# Fitting a nanobody to a mixed surface of charges and aromatic rings

How does a binder cover a surface that is oily and charged at once? This site, built largely from strands, set tyrosines and leucines among acidic and basic side chains. Burying nonpolar groups is usually favorable, but burying a charge costs energy unless a partner replaces the lost water.

The target was a DUF2283 domain-containing protein from Chloroflexota: MQIDYDPQADAIYIRLRGGNVDDTREISKYIYVDVDKTGVPLGLEILFASHVLADKDMTSVTLNIGHSLQVTS

The starting nanobody, numbered sequentially along its chain, was: QVQLQESGGGSVQPGGSLTLSCAASGYTSSIDIMGWFRQAPGKENEGVAAIRIKSGRTTYADSVKGRFTISRDNAKDTVYLRMNSLKPEDTAIYYCASRVKTGNYSANFQYWGQGTQVTVSS

Predicted starting complex, target first:
């Protein structure tokens, strides 16, 4: 998974997997999904990301990985 | 490989209207989205409006929704930003930008115009 941010355009792209984009579908204002010809998601796009995210500073991203051995009790 | 040229900027009184144009030239068949951005003095770039070339879908910043309209010419390669009910806070340099499809998509808008000044006198 790769996350790109263009600070001039205030746009984010999250690459989910490789493939050829056939269509782009609107999820909500500012948020779109690229899909291939069979409807498989390839990437997520956030236009004007400062209106979507609480933090405009994209100098860091935190990925919290849950416990792989046991997460429920 | 895409050149963008804005025009239509100028000075107007509050409540006035202006229409900006952005003419694209060069390798324009690969453009998938065009948009308008603005930068007021001392501020960061702010997205204003965008249009997806294939579908015609539009996206607006909340600050301009209902007042600004992005559209494109049927002959293509030109997009417009019709700005109505202009306010002093709309004063900025307005830039046209485009994203070219390059296989796997990225966030980057690769091509930017030189900008056109819009001034709304207070």

Nothing here was measured; structures and binding effects alike were computed. Each candidate was made from, and compared with, the current lead, and its mutations were carried forward only if it became the new lead.

## Ser106Ala and Asn108Gly

In the binder's CDR3, Ser106 only grazed target Asp4, Tyr13 and Arg15, and Asn108 brushed target Asp6. With alanine and glycine in their places, predicted affinity decreased. No reliable pose emerged, and such faint original contacts did not explain the loss.

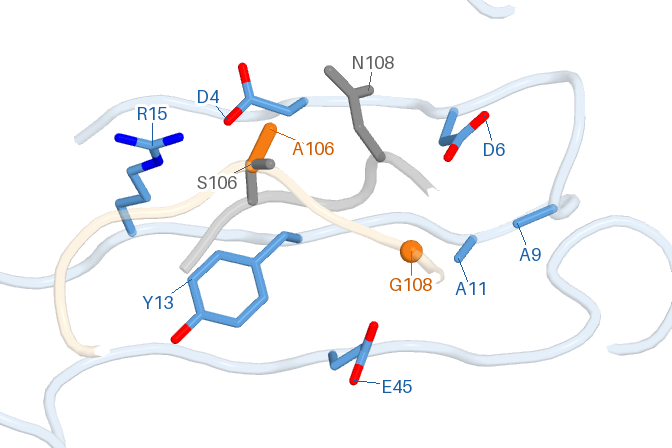
Ser106Ala and Asn108Gly, with old side chains gray, new ones orange, and target residues including Asp4, Asp6 and Tyr13 blue. These views use one predicted model apiece and draw its polar contacts as dashes; only those that persist from model to model count as bonds in the text.

## Asn104Lys and Ala107Leu

Binder Asn104 had no stable partner, whereas Ala107 nestled against target Asp4, Tyr5, Ala11 and Ile12. Together, these CDR3 mutations were predicted to be harmful. The binding geometry was uncertain; leucine may have been too bulky, but the lysine could also have contributed.

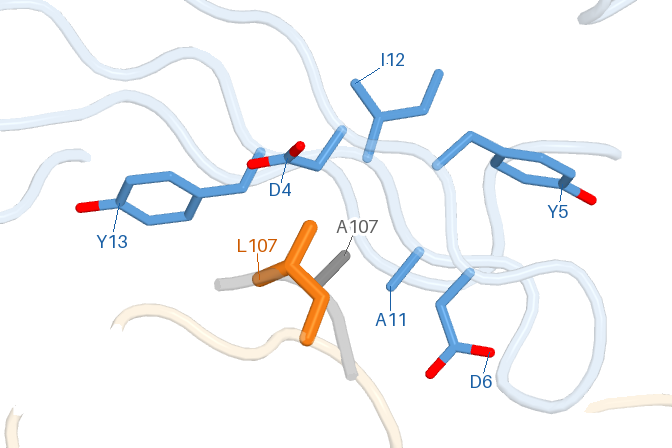
Ala107Leu beside target Asp4, Tyr5, Ala11 and Ile12.

## Arg52Lys

Arg52, in CDR2, lay against target Tyr32 and formed a salt bridge with target Glu45. Lysine kept the charge, yet underperformed in silico and could not be placed reliably. Positive charge alone was apparently insufficient, perhaps because lysine lacks a flat, hydrogen-bonding group to lay against a ring.

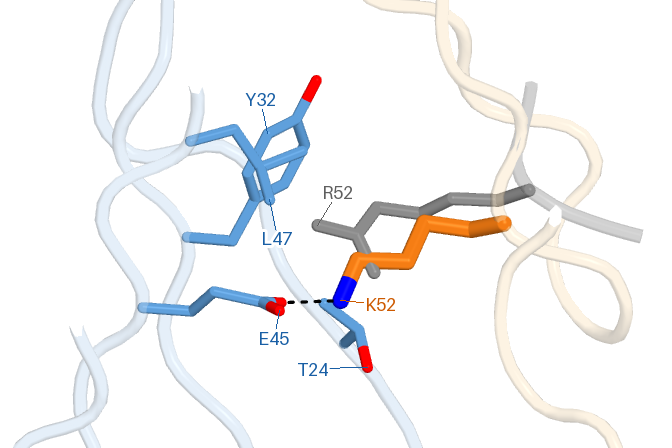
Arg52Lys beside target Tyr32 and Glu45.

## Arg99Ser

From CDR3, Arg99 also formed a salt bridge with target Glu45. Predicted affinity was far lower with serine. Although no dependable pose was available, the likely reason was that so short a side chain left the carboxylate without an important partner.

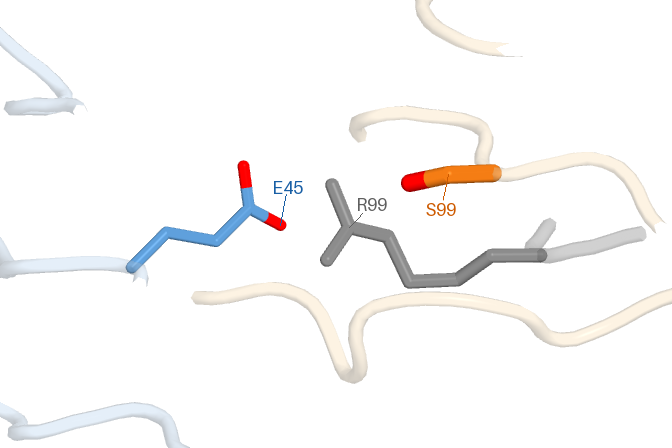
Arg99Ser with target Glu45.

## Arg52Glu, Arg57Asn and Phe109Glu

Binder Arg52 engaged target Tyr32 and Glu45, and Arg57, also in CDR2, hydrogen-bonded to the backbone of target Thr24. Phe109, in CDR3, covered target Ala9 and Leu47 while its backbone bonded to Asp6. The triple mutation was expected to hurt badly, and its pose was unresolved. Glutamate near Glu45 plausibly brought repulsion, and losing the phenyl ring probably cost packing, but the effects were not separable.

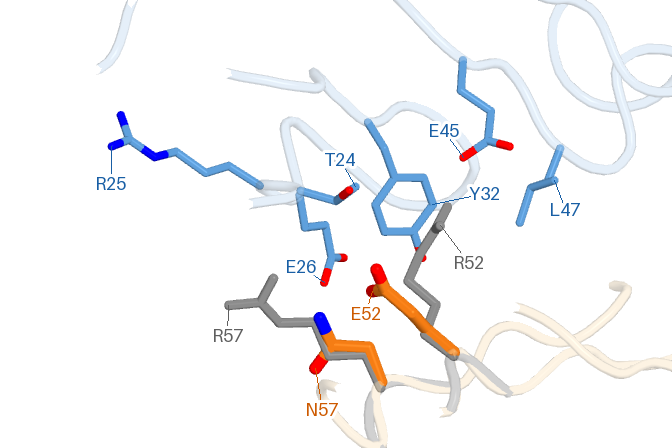
Arg52Glu and Arg57Asn, laid onto the earlier design's pose, near target Thr24, Tyr32 and Glu45.

## Asn104Asp and Ser106Glu

Acids next replaced binder Asn104, which lacked a lasting contact, and Ser106, which skimmed target Asp4, Tyr13 and Arg15. Predicted affinity was about the same, and the current lead stayed. Asp104 found no steady partner and Glu106 only grazed target Asp4 and Tyr13, so both charges probably remained in water.

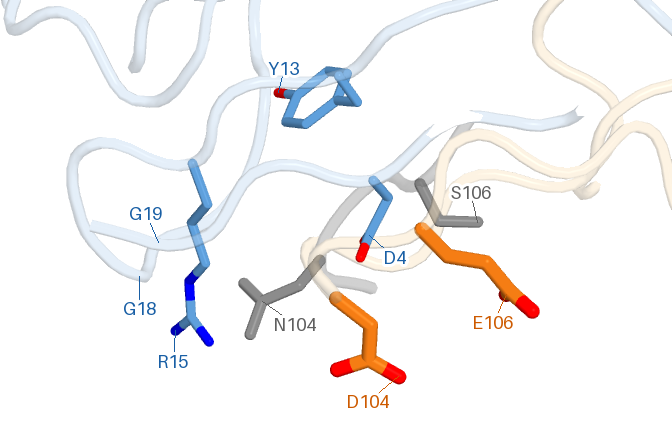
Asn104Asp and Ser106Glu near target Asp4, Tyr13 and Arg15.

## Thr59Phe and Ser106Asn

Thr59, in CDR2, rested against target Tyr30 and Phe48 and hydrogen-bonded to Tyr32; binder Ser106 was peripheral. This candidate had lower predicted affinity and no trustworthy pose. Phenylalanine lacks threonine's hydroxyl and may have crowded those rings, though it was not tested alone.

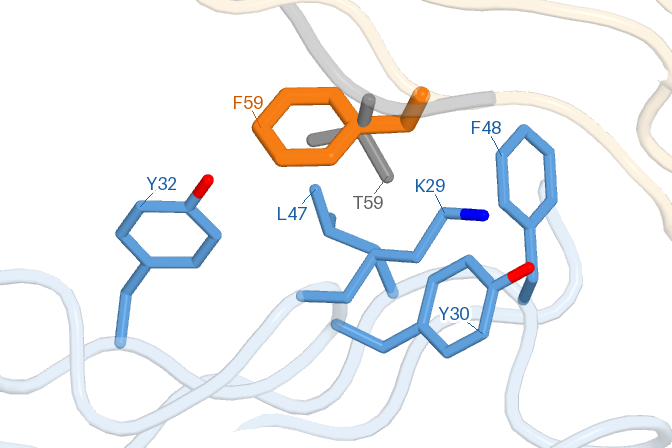
Thr59Phe among target Tyr30, Tyr32 and Phe48.

## Asn104Thr

Here the binder's unengaged Asn104 was changed by itself. Threonine was predicted to be harmless but offered no advantage, and was not kept. It leaned on target Arg15, while binder Asn45 lost its hydrogen bond to the backbone of target Gln8, possibly an even trade.

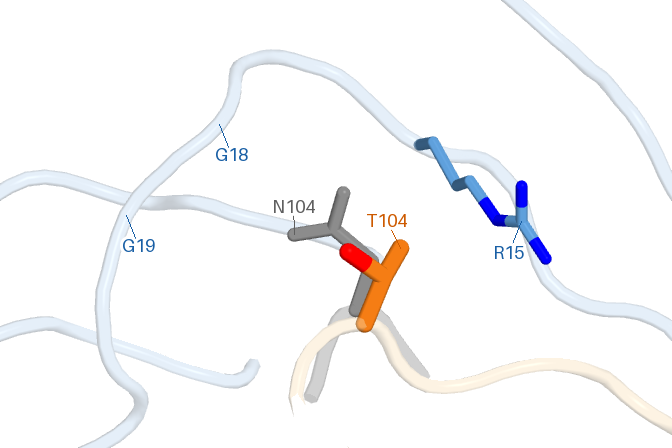
Asn104Thr near target Arg15, Gly18 and Gly19.

## Arg52Ser

This mutation shortened the binder side chain that reached target Tyr32 and Glu45. It was expected to hurt. The complex could not be modelled with confidence, but serine was presumably too small to serve both partners.

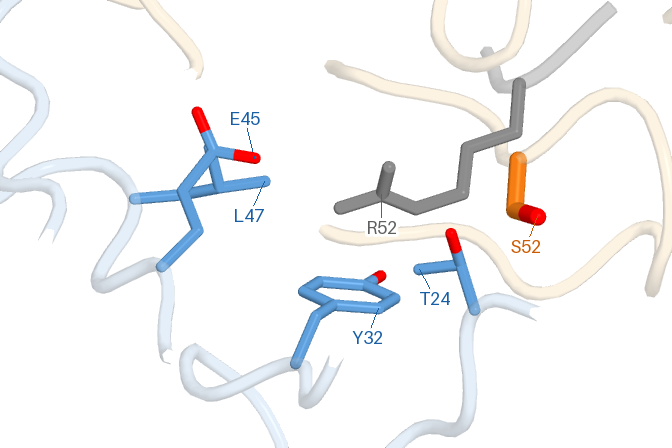
Arg52Ser with target Thr24, Tyr32 and Glu45.

## Arg52Val, Ala107Met and Phe109Lys

Three binder residues changed together: Arg52 at target Tyr32 and Glu45, Ala107 among target Asp4, Tyr5, Ala11 and Ile12, and Phe109 over target Ala9 and Leu47. The candidate underperformed in silico, with its geometry unsettled. A lost polar partner, added bulk or a charge on a nonpolar patch could each have been responsible.

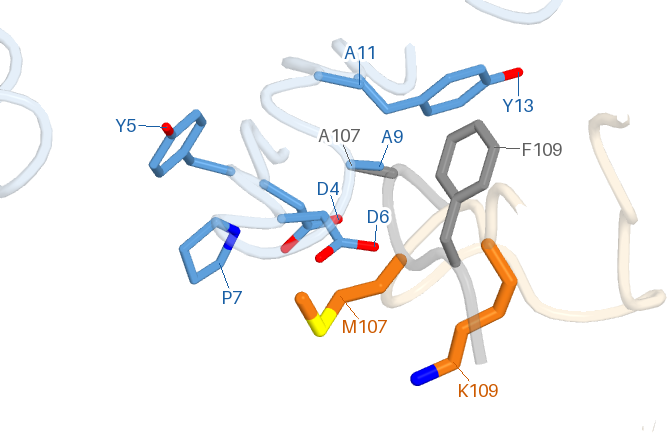
Ala107Met and Phe109Lys near target Asp4, Tyr5, Asp6, Ala9 and Ala11.

## Tyr105Arg

Tyr105, in CDR3, lay on target Tyr13 and Val21, with a backbone hydrogen bond to Arg15. With arginine, predicted affinity increased, and this candidate became the current lead. Arg105 kept the Tyr13 contact and the backbone bond, and added a salt bridge to target Asp34. Its advantage probably came from combining a long stem for packing with a polar tip.

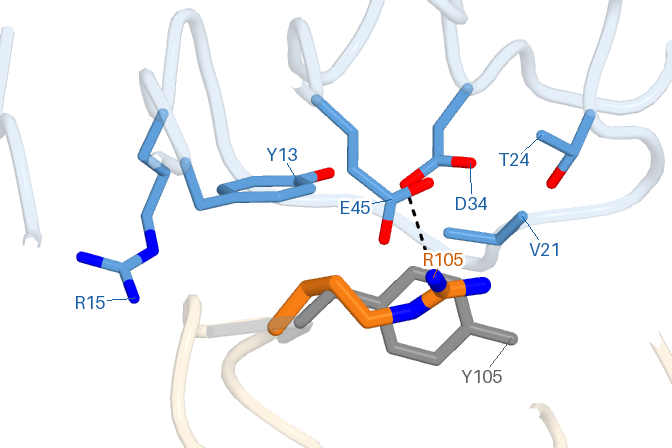
Tyr105Arg among target Tyr13, Arg15, Val21 and Asp34.

## Ile33Arg and Arg52Ser

Ile33, in CDR1, sat against target Leu47, while binder Arg52 still met target Tyr32 and Glu45. The pair of mutations was predicted to be harmful. No clear pose resulted. Serine had already fared poorly alone, so the effect of the new arginine remained unknown, beyond its failure to compensate.

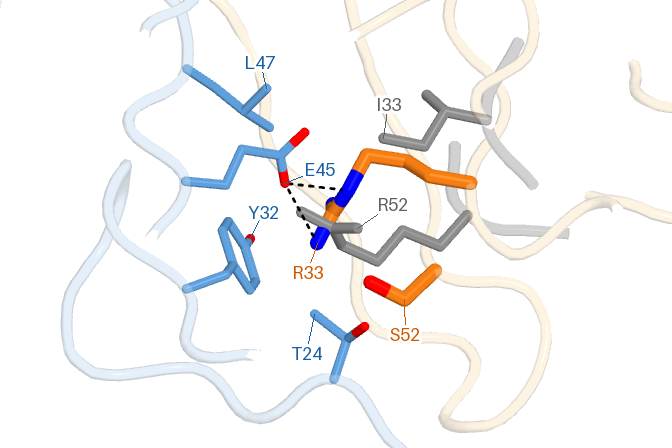
Ile33Arg and Arg52Ser near target Tyr32, Glu45 and Leu47.

## Arg57Leu and Ser106Thr

In the current lead's model, binder Arg57 lay along target Glu26 in a salt bridge, and Ser106 brushed target Asp4, Tyr13 and Arg15. This candidate outperformed the lead in silico, and both mutations were kept.

Leu57 settled on target Tyr32, while Thr106 stayed peripheral. Binder Arg52 and Thr59 gained contacts with target Thr24 and Leu47, respectively, though binder Tyr60 lost its backbone bond to target Tyr30. Nonpolar cover for Tyr32 was a plausible explanation, but neither mutation was isolated.

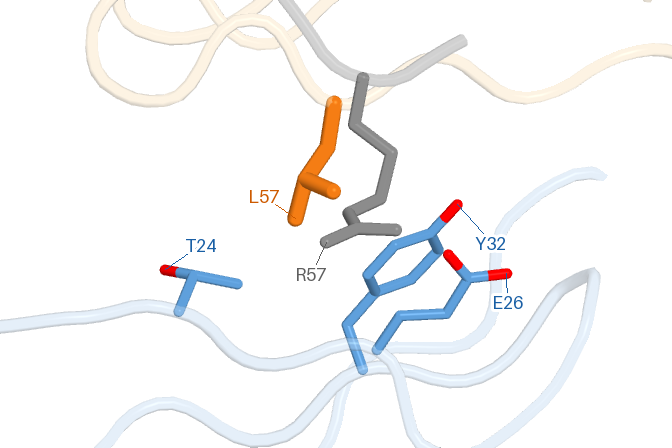
Arg57Leu beside target Thr24, Glu26 and Tyr32.

## Ala50Tyr and Arg105Leu

Ala50, in CDR2, scarcely reached target Leu47 and Phe48. Binder Arg105 now lay on target Tyr13 and Val21, close to the like charge of Arg15, and hydrogen-bonded to Tyr13 and the backbones of Arg17, Gly19 and Leu42. With both replaced, predicted affinity was lower.

Tyr50 pressed on target Leu47 and Phe48 and bonded to the Ala9 backbone, while binder Phe37 lost touch with Phe48. Leu105 covered target Tyr13, Val21 and Leu42 without hydrogen bonds. The added packing may not have repaid the lost polar network, though tyrosine could also have disturbed its neighbors.

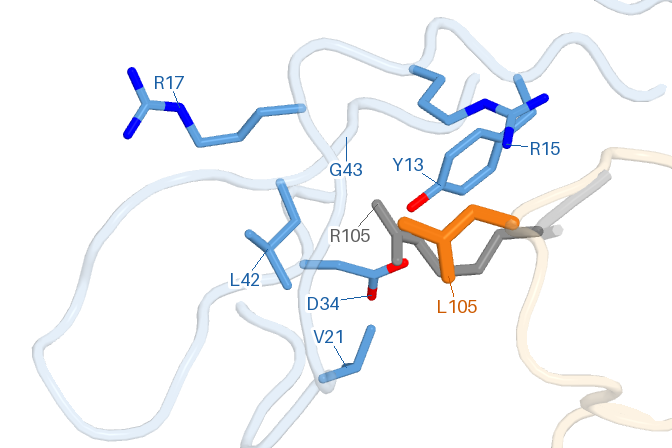
Arg105Leu among target Tyr13, Arg17, Val21 and Leu42.

## Arg52His and Arg105Pro

Binder Arg52 touched target Thr24 and Tyr32 and paired with Glu45, while Arg105 held its network around target Tyr13. Predicted affinity decreased sharply. His52 retained the packing and hydrogen-bonded to Glu45, whereas Pro105 kept only a contact with Tyr13. Proline, which also constrains the backbone, seemed the likelier cause.

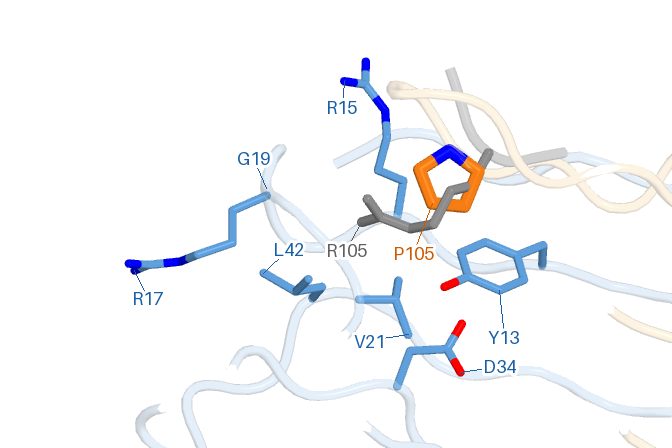
Arg105Pro near target Tyr13, Arg17, Gly19, Val21 and Leu42.

## Ala107Gly

This mutation removed the binder methyl group tucked among target Asp4, Tyr5, Ala11, Ile12 and Tyr13. It was expected to hurt. Glycine only skimmed Asp4 and Tyr13, and binder Arg105 lost contact with target Val21. Alanine probably filled a small hollow, consistent with the earlier losses in candidates carrying leucine or methionine here.

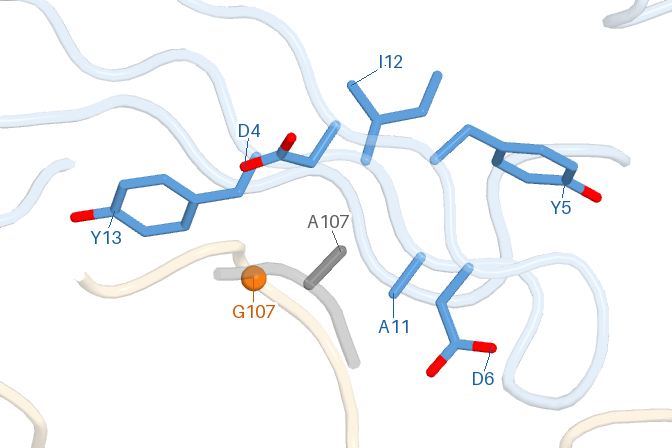
Ala107Gly among target Asp4, Tyr5, Ala11, Ile12 and Tyr13.

## Arg52His, Thr58Leu and Asn108Arg

Binder Arg52 engaged target Thr24, Tyr32 and Glu45. Thr58, in CDR2, only grazed target Tyr32, as binder Asn108 did target Asp6. The combination was predicted to be helpful and became the current lead.

His52 lay against Tyr32 and hydrogen-bonded to Glu45, the Leu58 backbone bonded to Tyr32, and Arg108 remained marginal. Binder Leu57 also reached target Arg25 and Glu26, and the binder's Ala107 backbone gained a bond to target Asp4. A closer overall fit may have explained the gain, but no single mutation could be credited from this comparison.

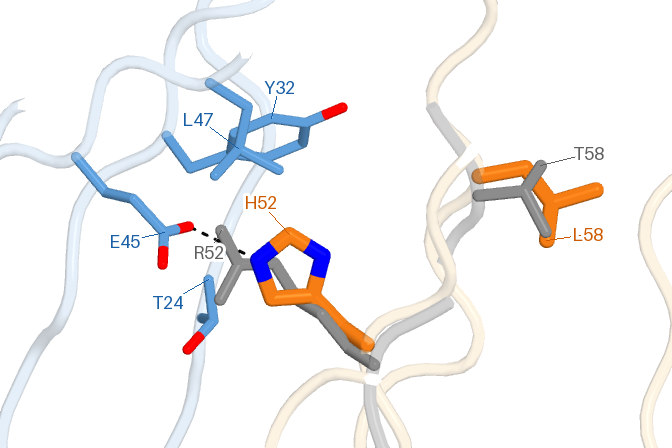
Arg52His and Thr58Leu near target Thr24, Tyr32 and Glu45.

## His52Arg and Thr106Tyr

Binder His52, lying against target Tyr32 and Glu45, reverted to arginine, and tyrosine replaced Thr106, which brushed target Asp4 and Tyr13. This candidate underperformed in silico. The Glu45 salt bridge returned and Tyr106 leaned on Asp4, but binder Leu57 lost target Arg25, and both the Arg105 hydrogen bond and the Ala107 contact with target Tyr13 disappeared. Those losses may have outweighed the salt bridge, and either mutation could have caused them.

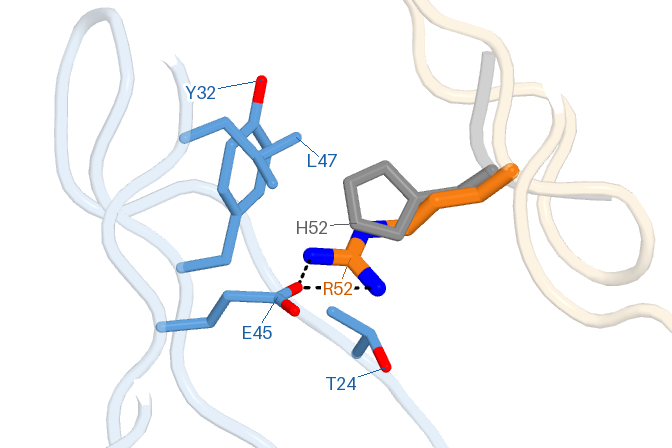
His52Arg beside target Thr24, Tyr32 and Glu45.

## The design with Arg52His, Arg57Leu, Thr58Leu, Tyr105Arg, Ser106Thr and Asn108Arg

The best design carried these six mutations. Its predicted affinity was far higher than the starting nanobody's, and its interface was modelled with moderate confidence.

Its sequence was: QVQLQESGGGSVQPGGSLTLSCAASGYTSSIDIMGWFRQAPGKENEGVAAIHIKSGLLTYADSVKGRFTISRDNAKDTVYLRMNSLKPEDTAIYYCASRVKTGNRTARFQYWGQGTQVTVSS

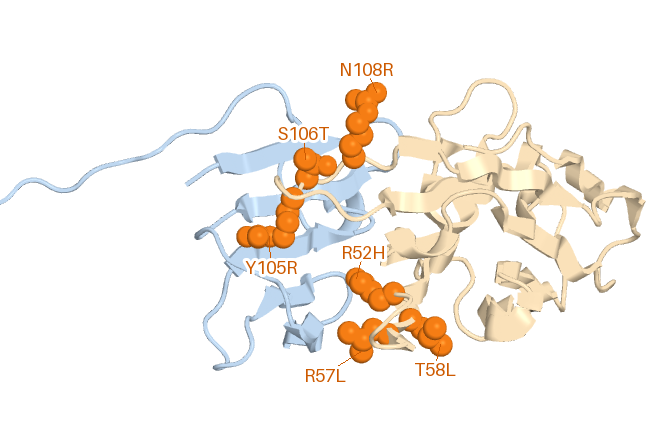
The final complex, with the target pale blue, the binder pale orange and the side chains that differ from the start as orange spheres.

What did this target want from a binder? The predictions favored polar partners for target Glu45: arginine at binder position 99, and a flat, hydrogen-bonding side chain, histidine or arginine, at 52. At binder position 105 they favored arginine, able to lie on target Tyr13 while reaching polar groups beyond it. At 107 they favored alanine, apparently just large enough for its hollow.

Around target Tyr32, the favored design used binder Leu57, the Leu58 backbone and the small, hydroxyl-bearing Thr59. Binder Ile33, Phe37, Phe109 and Trp112 supplied nonpolar cover for target Ala9, Leu47 and Phe48, although none was tested alone. Binder positions 104, 106 and 108 were peripheral and accepted some polar replacements.

The predictions argued against lysine or serine at 52, serine at 99 and glycine at 107. Less directly, because these came in combinations, they disfavored bulk at 50, 59 or 107, charge at 33 or 109, and leucine or proline at 105.